The target is Immunity protein 50 from Clostridia.

Target sequence: MWYDGIDRNTFIKQIYTKVPELLNVRIDAISLKRDGTEVSVVFDMPVYPDNPPEKWNGNNTVSIEISFFVISEFKLEMKDRYMYGNIDIFSHESKIKIVVDGSILCSFVAEAAVIQRMSAYIDTEI

Starting minibinder sequence: HSDIDFVLSKNFRGFSDEELEVFKEAVLEQLLEDFDPDRGPREIDVEAGGKLYRVLVFAMENDDGPYFLIVRATEL

Here is the predicted structure of the unmutated complex.
């Protein structure tokens, strides 16, 4: 699963009976931080959890931030002003490879990754 | 006990529980007073099990509070 190599992944496994593949997701941000040693990716989960915490009641969308650390081979090409695509996260030579393919083309390698936050909100565009 | 958690990278392997505690104590001793979750990684040298290691560490903050991410320890 895309989340297997990511630290602090217990909560996402609890709120989903089956954690979805990250296909054609809306990407809110890709950020280079800490002088280029961190990449933060913020996107909406493609499916609302089937076992959400009670504090998320009344919402329809979950935002997730994943941070990646010790970055190399960072590439980004934007084709369109709105960011969406398939996100693939997998083990590669004892490191983590990230590939985004959609309205943007983004790839990089990281040595560690952490789910930083998950939060719910209302997306009025359905 | 400490209010600071630790996350050990999933590639952080091959150390005994005793060695891991030595790494965590060294991180606390050397990096806690200068905690900055916006700063790039820090490297510290730590002796564990009779060997010297260079430990790579990020100071982190999320909604659950501050923590240290230990990415790797490389024998010198």
């Amino acid at each position: 699963m895309w989340y297997d190599g990511i630290d602090r992944n217990t909560f996402i496994k609890q709120i989903y009976t089956k954690v979805p593949e990250l296909l054609n997701v809306r990407i809110d941000a890709i950020s280079l931080k800490r002088d280029g040693t961190e990449v933060s990716v913020v996107f909406d989960m493609p499916v609302y959890p089937d076992n959400p915490p009670e504090k998320w009641n009344g919402n329809n969308t979950v935002s997730i931030e994943i941070s990646f650390f010790v970055i190399s081979e960072f590439k980004l090409e934007m084709k369109d002003r709105y960011m969406y695509g398939n996100i693939d996260i997998f083990s590669h030579e004892s490191k983590i490879k990230i590939v985004v393919d959609g309205s943007i083309l983004c790839s990089f390698v990281a040595e560690a990754a952490v789910i930083q936050r998950m939060s719910a909100y209302i997306d009025t565009e359905i | 006990h400490s209010d600071i958690d630790f996350v050990l990278s999933k590639n952080f392997r091959g150390f005994s529980d005793e060695e891991l505690e030595v790494f965590k104590e060294a991180v606390l001793e050397q990096l806690l007073e200068d905690f900055d979750p916006d700063r790039g990684p820090r490297e510290i040298d730590v002796e564990a099990g009779g060997k010297l290691y260079r430990v790579l560490v990020f100071a982190m903050e999320n909604d659950d509070g501050p923590y240290f991410l230990i990415v790797r320890a490389t024998e010198l």

All structures and binding outcomes here are computed predictions, and none has been measured.

Trial 1 changes the binder's N to D at position 62 and V to K at position 71. Our calculations indicate that these edits strongly disfavor complex formation. In the parent sequence (the best design so far), loop residue N62 hydrogen-bonds to target R8, and V71, on strand 4, rests against target V70 and A112. The variant cannot be placed reliably on the target, so its contacts are unknown. A charged lysine is probably a poor match for that nonpolar patch, but either edit could be responsible. Neither is kept.

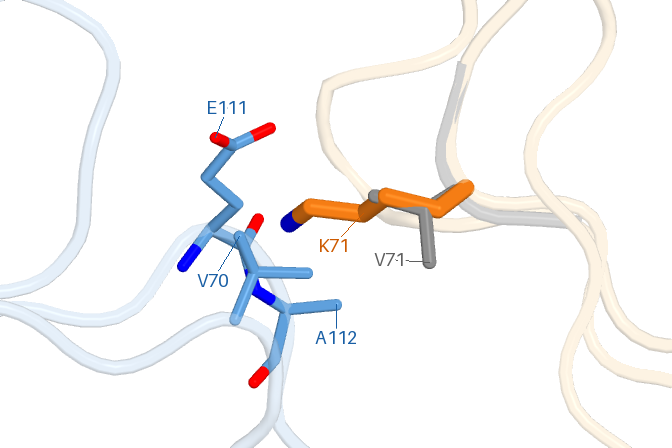
V to K at position 71, with the variant laid onto the parent's pose, showing the old side chain in gray, the new one in orange, and target V70, E111 and A112 in blue. Throughout, dashed lines are the polar contacts of just the one model drawn; the discussion ignores those that don't recur across predictions.

Trial 2 changes D to P at position 36 and L to I at position 69. The variant's affinity is estimated to be close to that of the parent sequence. Binder D36, in a loop, only grazes target R34, and proline makes no lasting contact. On strand 4, leucine lies against target F69 and V114, while isoleucine keeps only F69. Binder E61 and N62 gain hydrogen bonds to target Q116, and binder V71 loses touch with target V70. These shifts may offset one another, and the parent sequence stays.

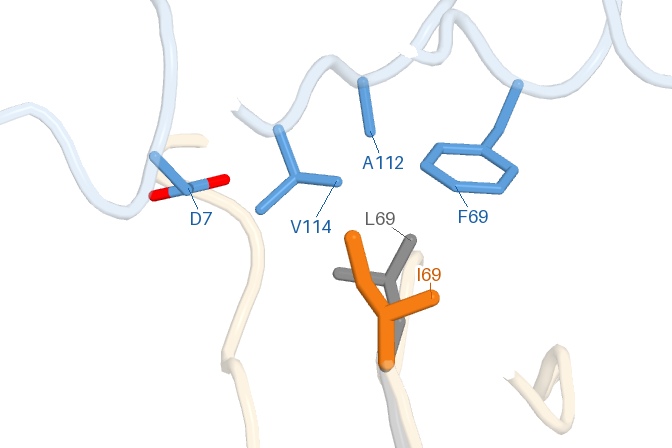
L to I at position 69, with target D7, F69, A112 and V114.

Trial 3 changes K to H at position 10. The prediction is that binding is essentially unchanged. The lysine, in a loop, lies along target D4, G5, I6 and D7. Histidine touches G5 and makes a backbone hydrogen bond to D7, while binder V71 again loses target V70. The lysine's broader contact seems to offer no particular advantage. The edit is not kept.

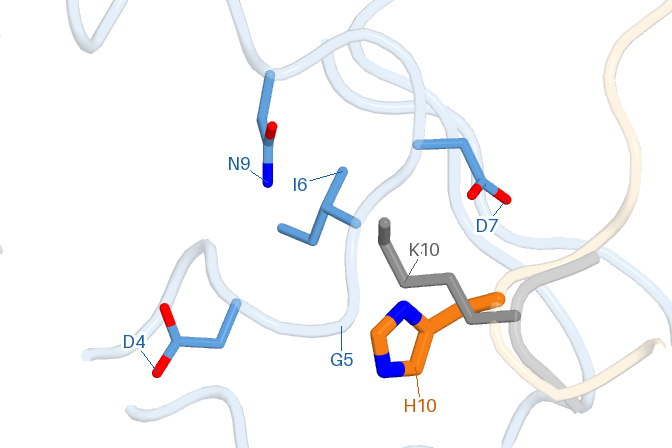
K to H at position 10, with target D4, G5, I6, D7 and N9.

Trial 4 changes L to V at position 69. With this edit, the modelled complex seems more tightly bound. Valine stays against target F69 and gives up target V114, and binder V71 loses target V70. Meanwhile binder E61 gains a backbone hydrogen bond to target Q116, and binder N62 bonds to that residue's backbone. A small, beta-branched side chain suits a strand and may let the binder settle more comfortably. However, the isoleucine variant shows much the same contacts without a gain, so contacts alone do not explain the difference. This variant becomes the parent sequence.

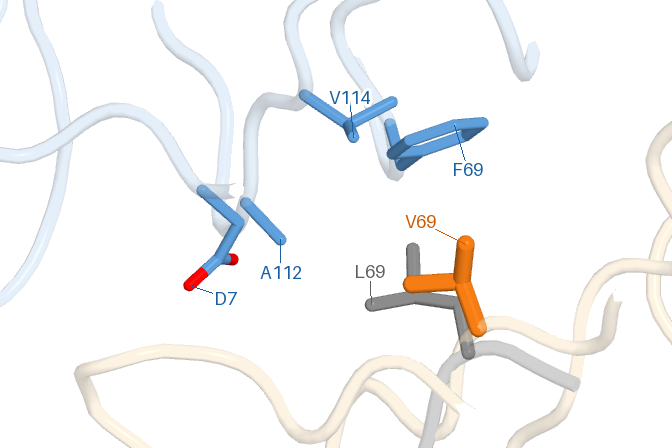
L to V at position 69, with target D7, F69, A112 and V114.

Trial 5 changes R to K at position 54. Our calculations indicate that the edit is neutral toward complex formation. Neither side chain at this strand 3 position keeps in contact with the target, and the positive charge is preserved. The parent sequence retains R54.

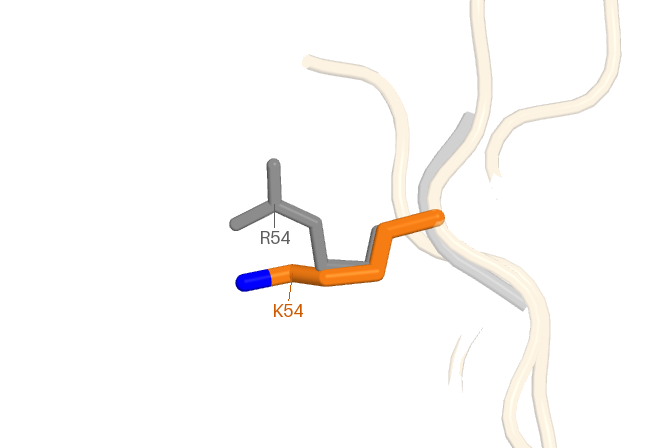
R to K at position 54, with no target residue close enough to draw.

Trial 6 changes H to N at position 1 and K to E at position 10. The variant's affinity is estimated to be higher than that of the parent sequence. Position 1 does not engage the target in either form. Glutamate gives up the lysine's contacts with target D4 through D7, and binder N11 loses its hydrogen bond to the backbone of target S94. Lost contacts do not account for a gain, and neither edit can be credited alone, but this loop's hold on the target appears dispensable. Both edits are carried forward.

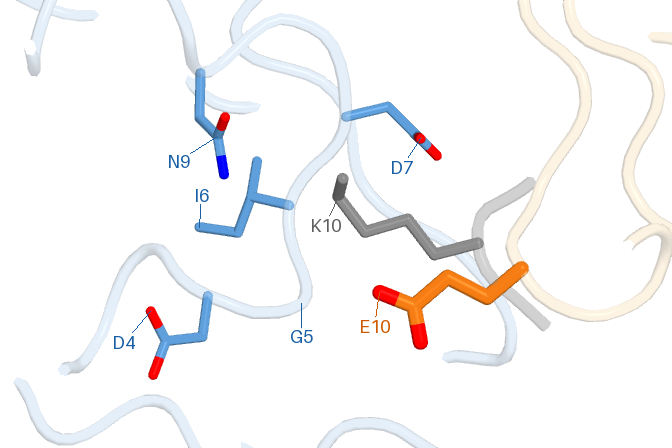
K to E at position 10, with target D4, G5, I6, D7 and N9.

Trial 7 changes L to V at position 8 and M to Q at position 60. The prediction is that this pair greatly weakens binding. Position 8, on strand 1, only brushes target D7 before and after. On strand 3, methionine lies against the ring of target F69. Glutamine keeps that contact and adds hydrogen bonds to target E38 and Q116. Binder V7 and N62 also gain contacts, but binder E61 loses its backbone hydrogen bond to target Q116. This trial cannot apportion the loss between the edits, and both are dropped.

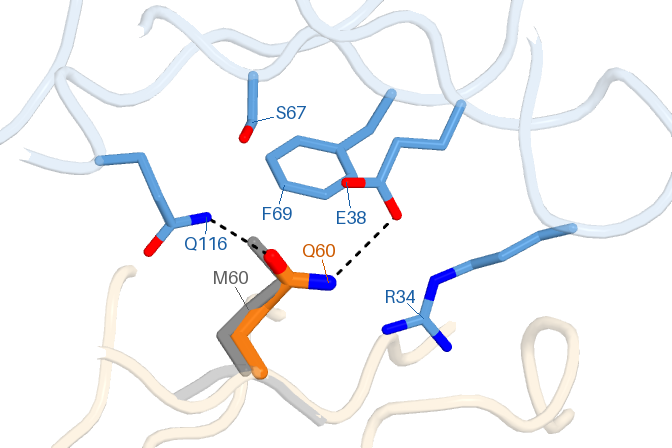
M to Q at position 60, with target R34, E38, S67, F69 and Q116.

Trial 8 changes M to Q at position 60 alone. With this edit, the modelled complex seems more loosely bound. Glutamine again touches target F69 and bonds to target E38 and Q116, and the backbone bond from binder E61 again disappears. New contacts from binder N62, Y67 and V71 do not make up the difference. A likely reason is that flexible, nonpolar methionine suits an aromatic neighbor, whereas an amide must shed bound water to enter the interface, a cost its new hydrogen bonds may not repay. The drop is smaller than in trial 7, hinting that valine at position 8 adds to the loss there. M60 stays.

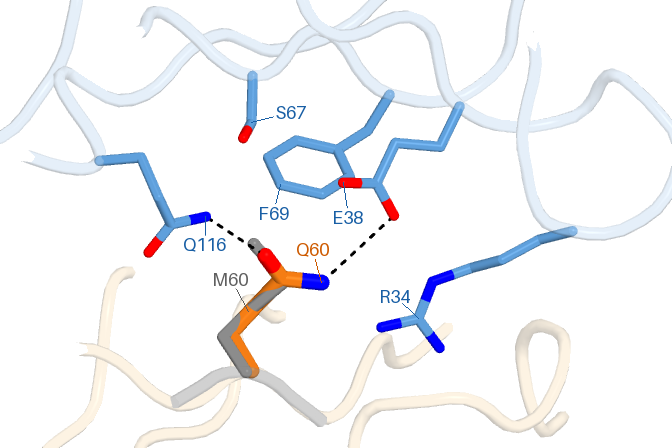
M to Q at position 60, beside target E38, F69 and Q116.

Trial 9 changes E to H at position 10 and M to Q at position 60. Our calculations indicate that the combination strongly disfavors complex formation. Histidine touches target G5, where glutamate has no lasting contact. Glutamine repeats its bonds to target E38 and Q116, and binder E61 again loses its backbone bond. The loss exceeds that for glutamine alone, so histidine seems unhelpful in this setting, though its contact does not show why. The parent sequence is unchanged.

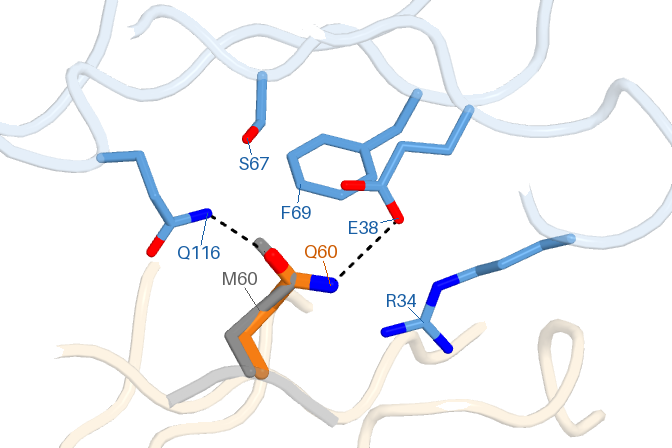
M to Q at position 60, among target R34, E38, S67, F69 and Q116.

Trial 10 changes E to H at position 10 and I to L at position 70. The variant's affinity is estimated to exceed that of the parent sequence. Histidine now just grazes target D7, and binder position 70, on strand 4, has no regular target partner as either residue. The contacts leave the gain unexplained. Leucine might adjust the strand that carries binder V69 and V71, an appealing idea since histidine shows no benefit in trials 3 and 9, but this variant does not isolate it. Both edits join the parent sequence.

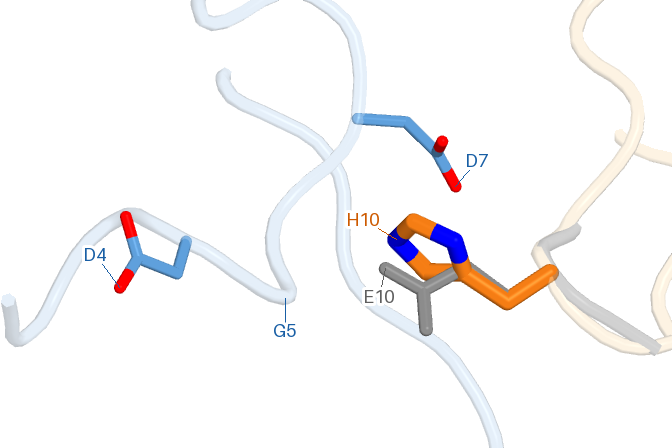
E to H at position 10, with target D4, G5 and D7.

Trial 11 changes R to Q at position 42 and G to S at position 49. Binding is expected to stay about the same. Position 42 is on strand 2 and position 49 is in a loop, and neither engages the target before or after. Removing a charge and adding a small side chain appear tolerated here, but neither edit is kept.

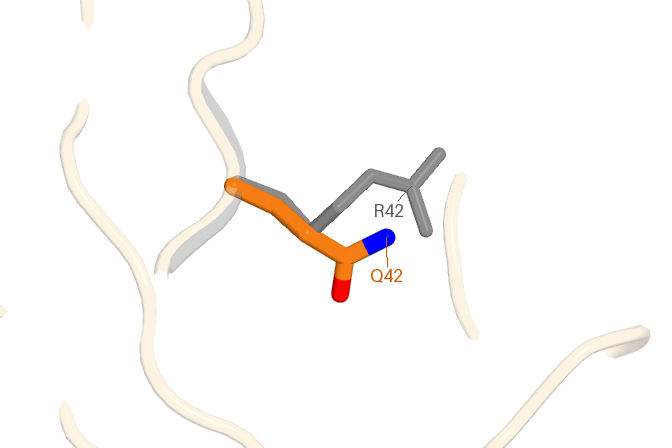
R to Q at position 42, with no target residue near enough to show.

Trial 12 changes D to E at position 63. With this edit, the modelled complex seems about as tightly bound as before. The aspartate, in a loop, forms a salt bridge with target R117. Glutamate, one carbon longer, loses that pairing and only skims target K55. The salt bridge may therefore contribute little, as is common when water competes for charged groups. The parent sequence keeps D63.

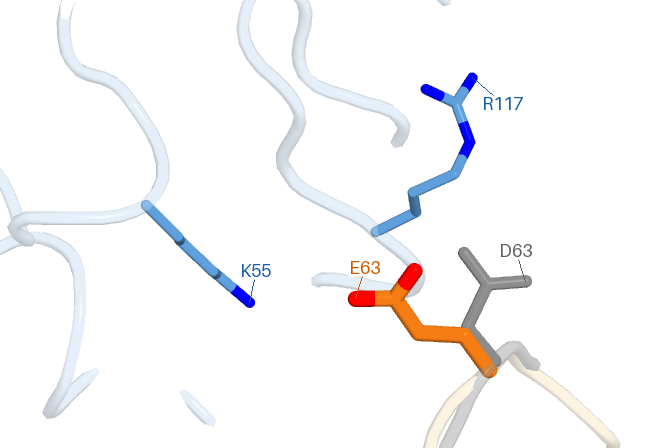
D to E at position 63, with target K55 and R117.

Trial 13 changes E to D at position 33 and G to S at position 49. Our calculations indicate that the pair is neutral toward complex formation. Both are loop positions without lasting target contact in either version, and the edits preserve charge, which probably explains the lack of effect. Neither is carried forward.

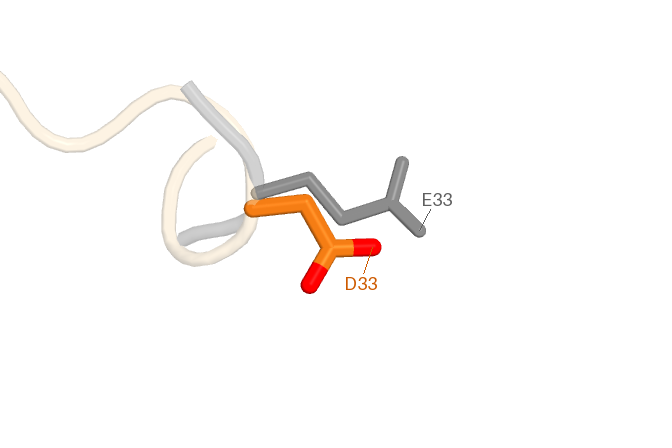
E to D at position 33, with no target residue close enough to draw.

Trial 14 changes L to R at position 28. The estimated affinity is close to that of the parent sequence. Replacing a nonpolar side chain with a charged one is a large chemical change, but neither residue at this helix 1 position holds on to the target. The parent sequence retains L28.

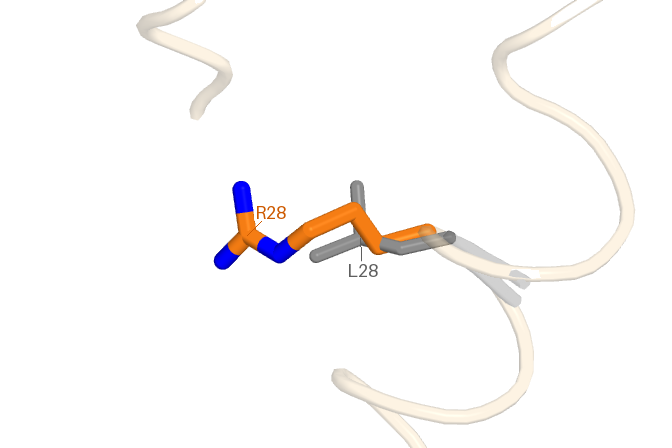
L to R at position 28, with no target residue near enough to show.

Trial 15 changes F to V at position 6 and M to Q at position 60. The prediction is that these edits weaken binding. Position 6, on strand 1, has no consistent target contact either way. Glutamine bonds to target E38 and Q116 while staying against F69, and binder N11 gains a bond to the backbone of target E111, but binder E61 loses its backbone bond to target Q116. The resemblance to trial 8 makes glutamine the likelier cause. Both edits are dropped.

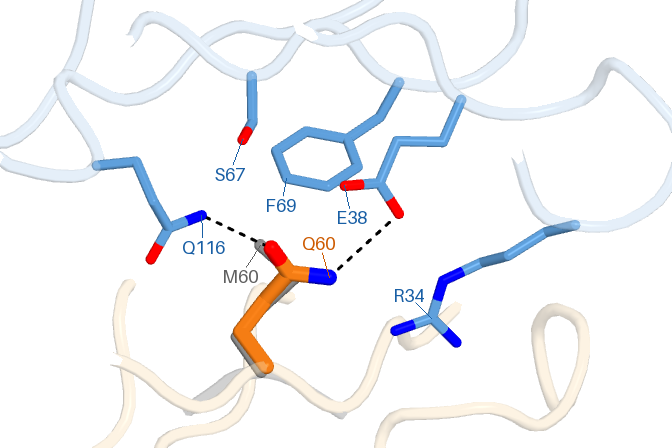
M to Q at position 60, near target E38, F69 and Q116.

Trial 16 changes M to Q at position 60 alone, now in the parent sequence carrying H10 and L70. With this edit, the modelled complex again seems more loosely bound. Glutamine adds its bonds to target E38 and Q116, binder N62, Y67 and V71 gain contacts, and binder E61 loses its backbone bond. The predicted penalty thus persists in this background without the edit at position 6, and methionine is retained.

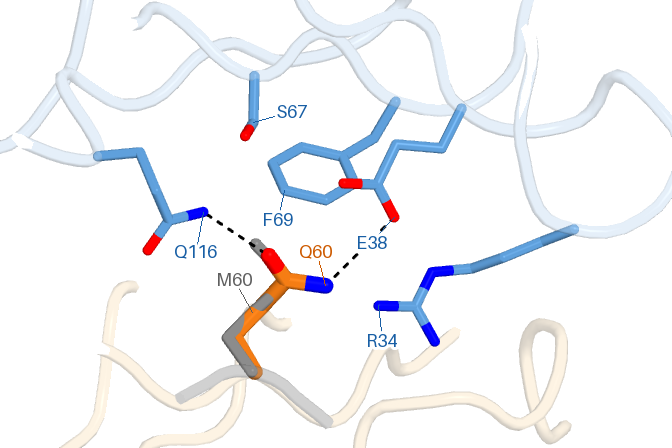
M to Q at position 60, alongside target R34, E38, S67, F69 and Q116.

The best design overall comes from trial 10. Its net edits are H to N at position 1, K to H at position 10, L to V at position 69 and I to L at position 70. It is predicted to bind far better than the starting design, and its interface is modelled with confidence.

Final sequence: NSDIDFVLSHNFRGFSDEELEVFKEAVLEQLLEDFDPDRGPREIDVEAGGKLYRVLVFAMENDDGPYFVLVRATEL

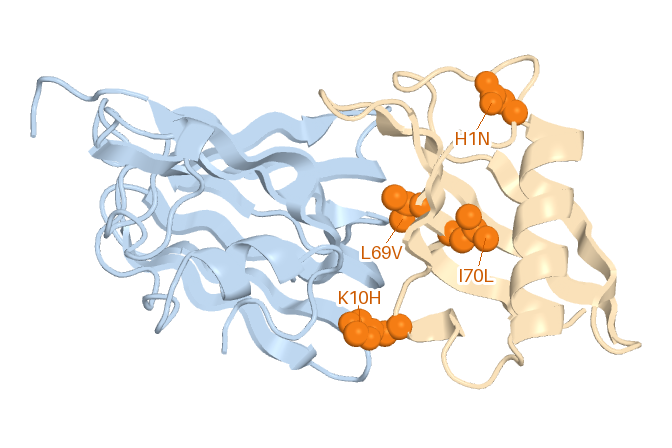
The whole final complex, with the target in pale blue, the binder in pale orange, and side chains that differ from the start as orange spheres.

The predictions favor a binder that covers the target's nonpolar patch with nonpolar side chains from strands 3 and 4. Binder F58 lies against target R34, T37, F69 and V70, binder M60 and V69 meet target F69, and binder V71 meets target A112. From strand 1, binder V7 reaches target D7, R8 and V114. The clearest preferences are methionine over glutamine at position 60 and the smaller valine over leucine at position 69.

Around this patch, the favored design makes backbone hydrogen bonds from binder P37, R39 and A59 to target R34, and hydrogen bonds from binder E61, N62 and Y67 to target Q116. Binder D5, D63 and R72 form salt bridges with target R8, R117 and E111, respectively. Most of these contacts are not tested individually, and the D63 bridge appears dispensable. Binder N1, H10 and L70 are worth retaining, though their separate contributions are unclear. The predictions argue against glutamine at position 60, despite its extra hydrogen bonds, and against combining aspartate at position 62 with lysine at position 71.